Biochemist: The target is a transcriptional repressor from Paenibacillus: MDSRMEQALTKLKATGVRMTPQRHAILAYLLNTMTHPTADEIYKALAPRYPSMSVATVYNNLKVYIELGLVREMTYGDHSSRFDADMSDHYHALCEECGKLVDFAYKPLNDLEITAGVETGFLIKSHRVEVYGLCTDCAAVRQV

The starting nanobody, numbered sequentially along its chain, is: EVQLVESGGGLVQAGGSLRLSCVASGITISDDAMAWYRQPPGNERDWVATIISGETYYADSVKGRFTVSRDNAKNTLYLQMNSLEPEDTATYYCWDWDSDIWGQGTLVTVSS

Structure prediction before any mutation:
């Protein structure tokens, strides 16, 4: 069962948008991928099946999904944005050389939010944790 | 008046096959995005399959076993279900995106 697809389609229906093959395919791709693709990577993966689809079509659909809370946009430095349909708490390792972004699991950091709230007086709503270094490919090239 | 009416449900043995029909009246479904959903007893409704302009999409749990199709001349959406498992037991609904109309559902029971 894919309850994430059911929930996504329900939210899309509420917006009044027309469902198209391209829109459904972009959503299905994002829900099934284990990677954090850029818009160009999504386009390249889908273009053979949808030859009339453009990168602009991909971007326009991503904007809708972000507004609906179905997709998170992640940007580091000058690298292209990456997109993730997994809205659960998880953490990322970023390669400083090539911009590759990889998930890793760690225990929830609720103490971080509590501490930040006490220290700043903010009502804390969320956090992100990223670690930085070199991916396996880039580390191999450097031979450090 | 716009209606979707499912039929073809029933009791079937595990490993068996069943074809569900969803007949539309009051609307032409030839280009509509349409989907099949199912609601197992006591559980939430789950997405099964979508058809959009001849393109088809399937939940992982039914991929390779279920086929959605549409007969424009009969204004009917079909769900062919093969290699049925007890976990496929549910009330099955068809749904039309553009009109946001649901059928009443047809019960499928897969016995072991």
């Amino acid at each position: 069962m894919d309850s994430r697809m059911e929930q996504a389609l329900t939210k899309l229906k509420a917006t009044g948008v027309r469902m198209t093959p391209q829109r459904h395919a972009i959503l299905a791709y994002l829900l099934n991928t284990m990677t954090h693709p850029t818009a160009d990577e999504i386009y390249k993966a889908l273009a053979p099946r949808y030859p009339s689809m453009s990168v602009a079509t991909v971007y326009n659909n991503l904007k809708v999904y972000i507004e609906l809370g179905l997709v998170r946009e992640m940007t580091y430095g000058d690298h292209s944005s990456r997109f993730d349909a997994d809205m659960s708490d998880h953490y990322h390792a970023l390669c400083e050389e090539c911009g590759k972004l990889v998930d890793f699991a760690y225990k929830p950091l609720n103490d971080l939010e509590i501490t930040a709230g006490v220290e700043t007086g903010f009502l804390i709503k969320s956090h992100r944790v990223e670690v930085y270094g070199l991916c396996t490919d880039c580390a191999a090239v450097r031979q450090v | 008046e716009v209606q979707l009416v499912e039929s073809g449900g029933g009791l079937v043995q595990a490993g068996g096959s069943l074809r569900l029909s969803c007949v539309a009246s009051g609307i032409t479904i030839s280009d509509d995005a349409m989907a099949w959903y199912r609601q197992p007893p006591g559980n939430e409704r789950d997405w099964v399959a979508t058809i959009i302009s001849g393109e088809t999409y399937y939940a992982d749990s039914v991929k390779g076993r279920f086929t959605v199709s549409r007969d424009n001349a009969k204004n009917t959406l079909y769900l062919q279900m093969n290699s049925l498992e007890p976990e496929d037991t549910a009330t099955y609904y068809c749904w039309d995106w553009d009109s946001d109309i649901w059928g009443q559902g047809t019960l499928v029971t897969v016995s072991s």

Structural biologist: All structures and binding effects here are computed predictions, not experimental measurements.

Biochemist: What does the binder mutation S30E do?

Structural biologist: S30, in CDR1, has no steady contact with the target. With glutamate there, predicted binding is stronger, and S30E becomes the reference. E30 makes no steady contact either, but elsewhere the binder's E44 now rests on target S3, W47 forms a backbone hydrogen bond with target D2, and W97 packs against target V17. Any benefit seems indirect.

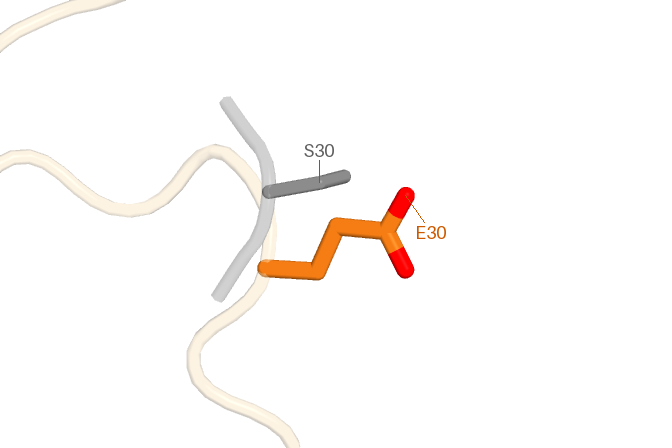
S30E, with no target residue near enough to draw; close-ups show old side chains in gray, new ones in orange and target residues in blue. Throughout, dashed lines are the polar contacts of just the one model drawn; the description keeps to bonds found in a majority of the models.

Biochemist: How about A33V/E55L/D100M?

Structural biologist: A33 in CDR1 lies against target M19, E55 in CDR2 grazes target P21, R49 and Y50, and D100 in CDR3 rests on target K13. Computed binding goes down, and the complex has no reliable placement. Removing acids near the target's arginine and lysine may hurt, as may crowding M19, but this step cannot separate them.

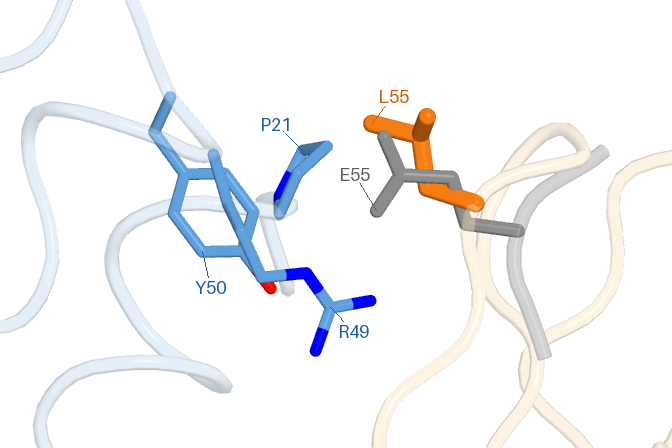
E55L beside target P21, R49 and Y50.

Biochemist: And E55D on its own?

Structural biologist: This shortens the acid that brushes target P21, R49 and Y50. Predicted binding is much weaker, with no trustworthy pose. Aspartate keeps the charge, so reach may matter in this version of the loop, though such light contacts hardly explain the size of the drop.

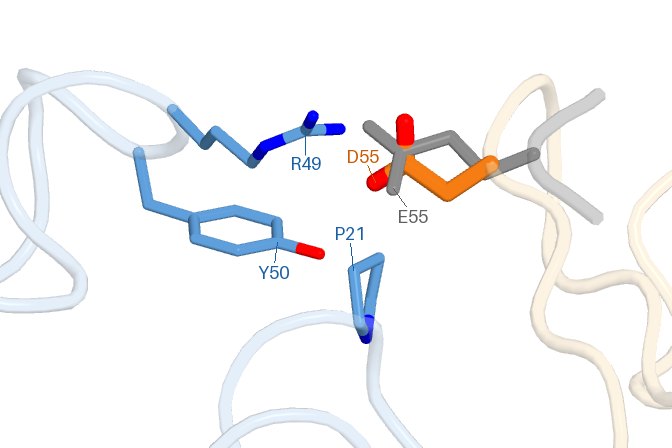
E55D near target P21, R49 and Y50.

Biochemist: What happens with A59V?

Structural biologist: A59, at the end of CDR2, only skims target D2. The variant ranks far lower, and its position on the target is uncertain. A branched side chain may be awkward so close to the target's N-terminus.

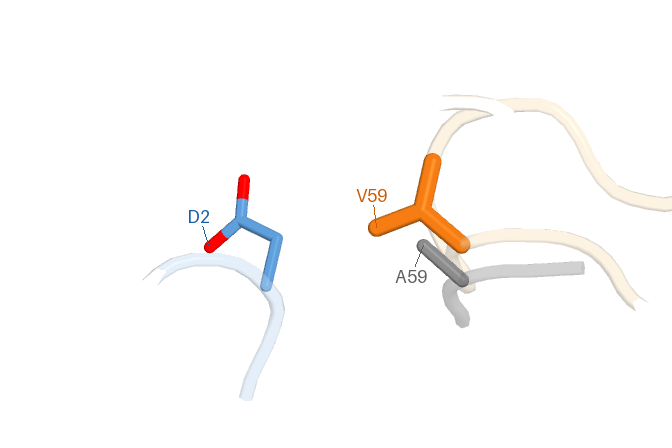
A59V next to target D2.

Biochemist: Where does M34I act?

Structural biologist: In CDR1, where M34 makes no lasting target contact. The mutation is predicted to weaken binding greatly, leaving no dependable pose. Contacts don't explain it. This position usually faces a nanobody's core, so isoleucine might disturb the support beneath the loops.

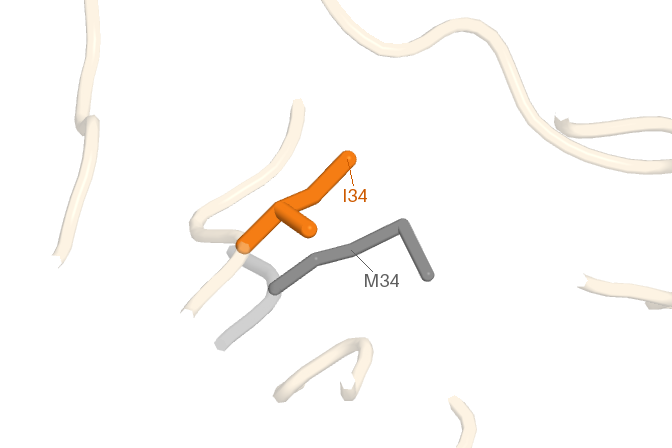
M34I, with no target residue close enough to show.

Biochemist: What about I52V/S53G/W97F?

Structural biologist: In CDR2, I52 packs against target M19, T20, P21 and H24, while S53 grazes P21. W97 in CDR3 covers target L9, L12, K13, V17 and M19, and hydrogen bonds to K13 and V17. Predicted binding is weaker, and no convincing pose emerges. Valine and phenylalanine offer less hydrophobic surface, phenylalanine lacks the indole NH, and glycine loosens the loop. Any of these could contribute.

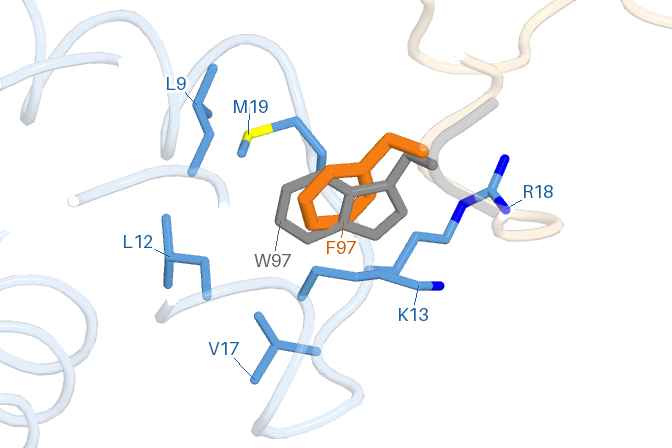
W97F among target L9, L12, K13, V17, R18 and M19.

Biochemist: How does E55K/D98A/D100I fare?

Structural biologist: E55 sits lightly by target P21, R49 and Y50. In CDR3, D98 brushes target K13 and D100 packs on it. Computed binding goes down sharply, without a settled pose. Stripping acids from around K13 while putting a lysine near R49 plausibly spoils the charge match, though no single mutation can be blamed.

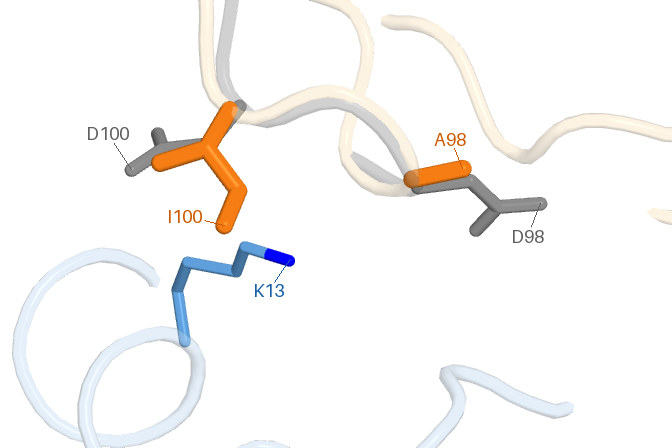
D98A and D100I beside target K13, with the variant overlaid on the reference pose.

Biochemist: And A59L?

Structural biologist: This again replaces the alanine that skims target D2. It ranks lower. L59 finds no steady contact, the hydrogen bonds from binder W47 and S61 to target D2 disappear, and W97 stops packing on target V17. As with valine, extra bulk seems to unsettle this edge.

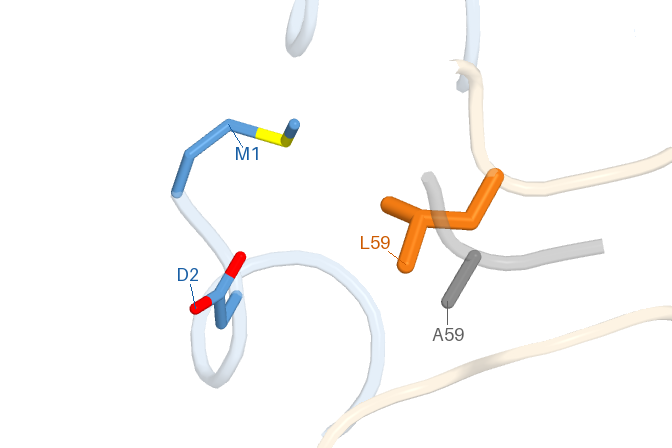
A59L near target M1 and D2.

Biochemist: What does A33M do?

Structural biologist: It puts a long side chain where alanine meets target M19. The mutation is predicted to weaken binding, and the pose is too uncertain to read contacts from. There may be room for little more than a methyl group.

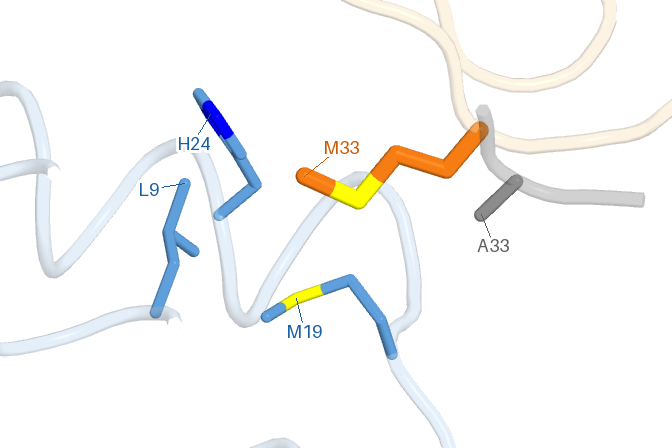
A33M with target L9, M19 and H24.

Biochemist: What about Y57W?

Structural biologist: Y57 in CDR2 packs on target H24 and hydrogen bonds to target Y50. Predicted binding is much stronger, making this the reference, with S30E retained. W57 gives up that hydrogen bond but spreads across target P21, H24 and A25. Binder E44 loses target S3, and W47 loses target H24. The broader ring probably covers this helix surface well enough to outweigh those losses.

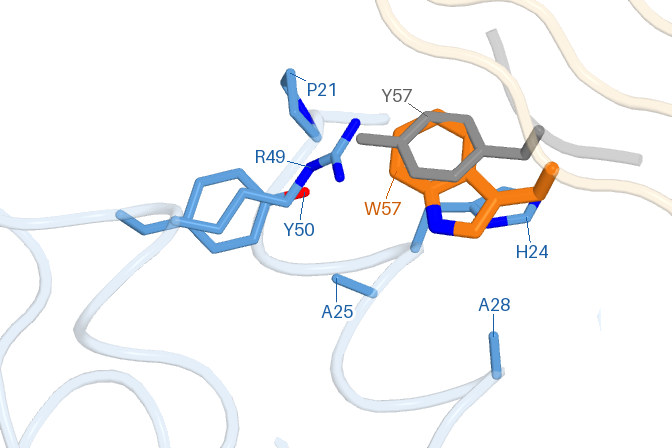
Y57W with target P21, H24, A25, A28, R49 and Y50.

Biochemist: And W57E at the same position?

Structural biologist: That replaces the ring lying over target P21, H24 and A25 with an acid. Computed binding goes down. E57 keeps H24 and forms a salt bridge with target R49, and binder W47 regains H24, but the packing on P21 and A25 is gone. Broad coverage appears more valuable here than an ion pair.

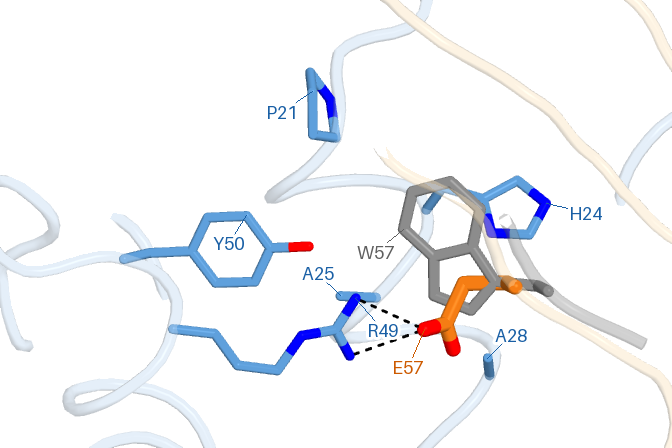
W57E with target P21, H24, A25, A28, R49 and Y50.

Biochemist: How does I52M compare with the reference?

Structural biologist: I52 nestles against target M19, T20, P21 and H24. The methionine variant ranks far lower and has no reliable pose. Both residues are hydrophobic, so isoleucine's compact, branched shape is probably what suits this spot.

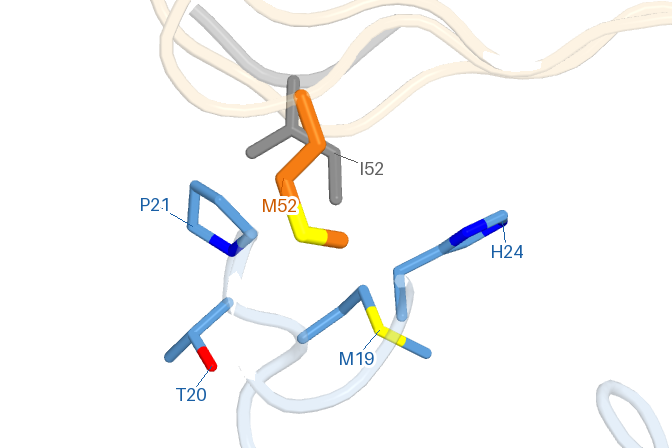
I52M by target M19, T20, P21 and H24, with the variant superimposed on the reference pose.

Biochemist: What comes of I52N/W57K/D100Q?

Structural biologist: I52 and W57 together cover target M19, T20, P21, H24 and A25, and D100 rests on target K13. Predicted binding is far weaker, and the placement is unresolved. Polar side chains likely suit that largely nonpolar patch poorly, and an acid by K13 is lost too, but their shares are unknown.

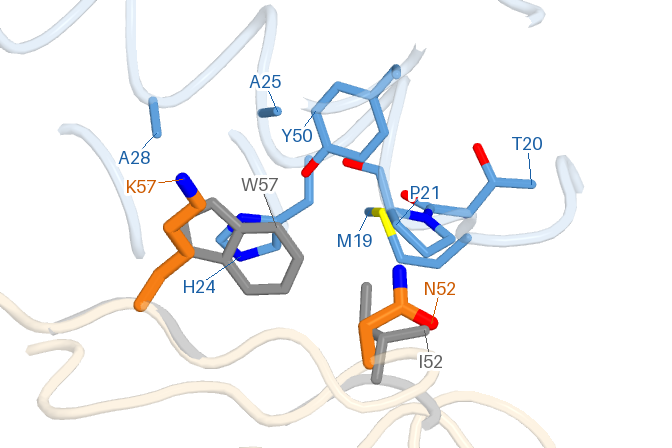
I52N and W57K by target M19, T20, P21, H24, A25, A28 and Y50, with the variant laid over the reference pose.

Biochemist: And D31N/E55D/A59G?

Structural biologist: In the current reference, neither D31 in CDR1 nor A59 touches the target steadily. E55 forms a salt bridge with target R49, and packs on and hydrogen bonds to target Y50. Computed binding goes up, so all three mutations join the reference.

D55 keeps those interactions and adds packing on target P21. N31 remains without a steady contact, and G59 skims target M1 and D2. Binder D60 gains a backbone hydrogen bond to target D2, although this brings like charges close. Glycine may let that edge settle nearer, but no mutation can take the credit alone. E55D by itself ranks far lower in the Y57 background, so its effect seems to depend on the surrounding residues.

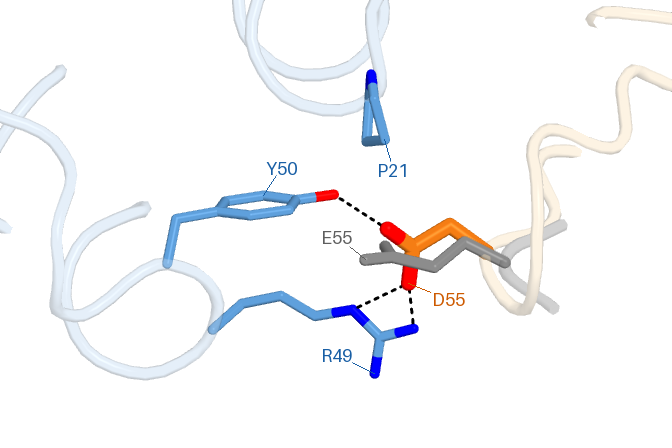
E55D with target P21, R49 and Y50.

Biochemist: What does T50I do?

Structural biologist: The binder's T50, in CDR2, both packs on and hydrogen bonds to target H24. The mutation is predicted to weaken binding considerably. I50 still touches H24 but cannot make that bond, and binder S61 loses its hydrogen bond to target D2. The histidine seems to need a small polar partner here.

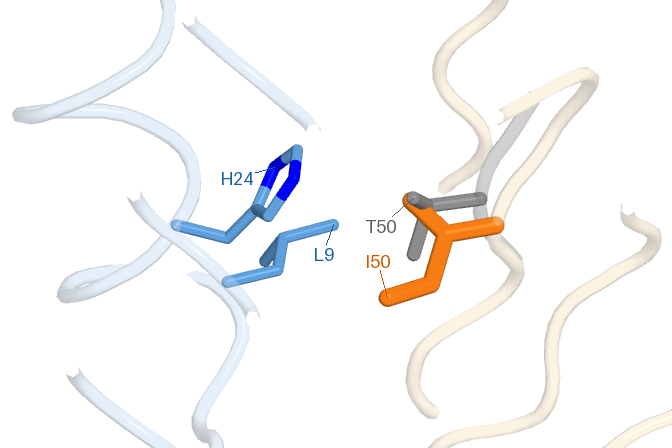
T50I beside target L9 and H24.

Biochemist: Which design ranks highest overall?

Structural biologist: S30E/D31N/E55D/Y57W/A59G, which has a confidently modelled interface and much stronger predicted binding than the start: EVQLVESGGGLVQAGGSLRLSCVASGITIENDAMAWYRQPPGNERDWVATIISGDTWYGDSVKGRFTVSRDNAKNTLYLQMNSLEPEDTATYYCWDWDSDIWGQGTLVTVSS

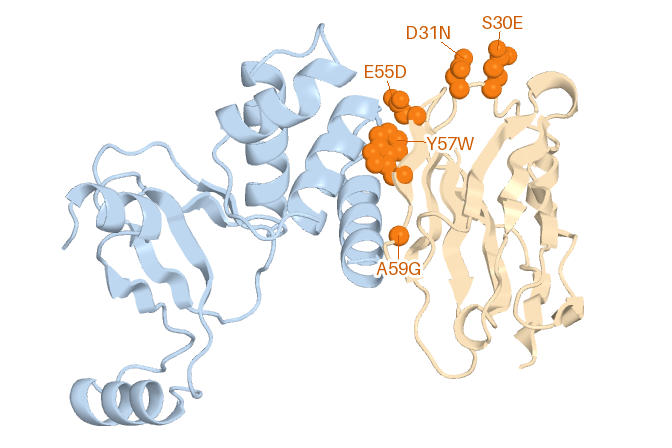
The final complex, with the target in pale blue, the binder in pale orange and side chains that differ from the start as orange spheres.

Biochemist: So what does this target want from a binder?

Structural biologist: The predictions favor close packing over the target's M19 to A25 stretch, using a small A33, a branched I52 and a broad W57, with the hydroxyl of binder T50 meeting target H24. They favor an acid at binder position 55 facing target R49 and Y50, with its best length depending on context.

In CDR3, W97 covers target L9, L12, K13 and M19, while W95 and the acidic D100 meet K13. The framework contributes too, with Y37, W47, D60 and S61 against the target's N-terminal residues. None of these positions is mutated alone, so their individual importance is less certain.

The predictions argue against bulk at binder positions 33 and 59, isoleucine at 34 or 50, reshaping I52, and trading W57's ring for a charge. More tentatively, they discourage removing the acids that face the target's K13 and R49.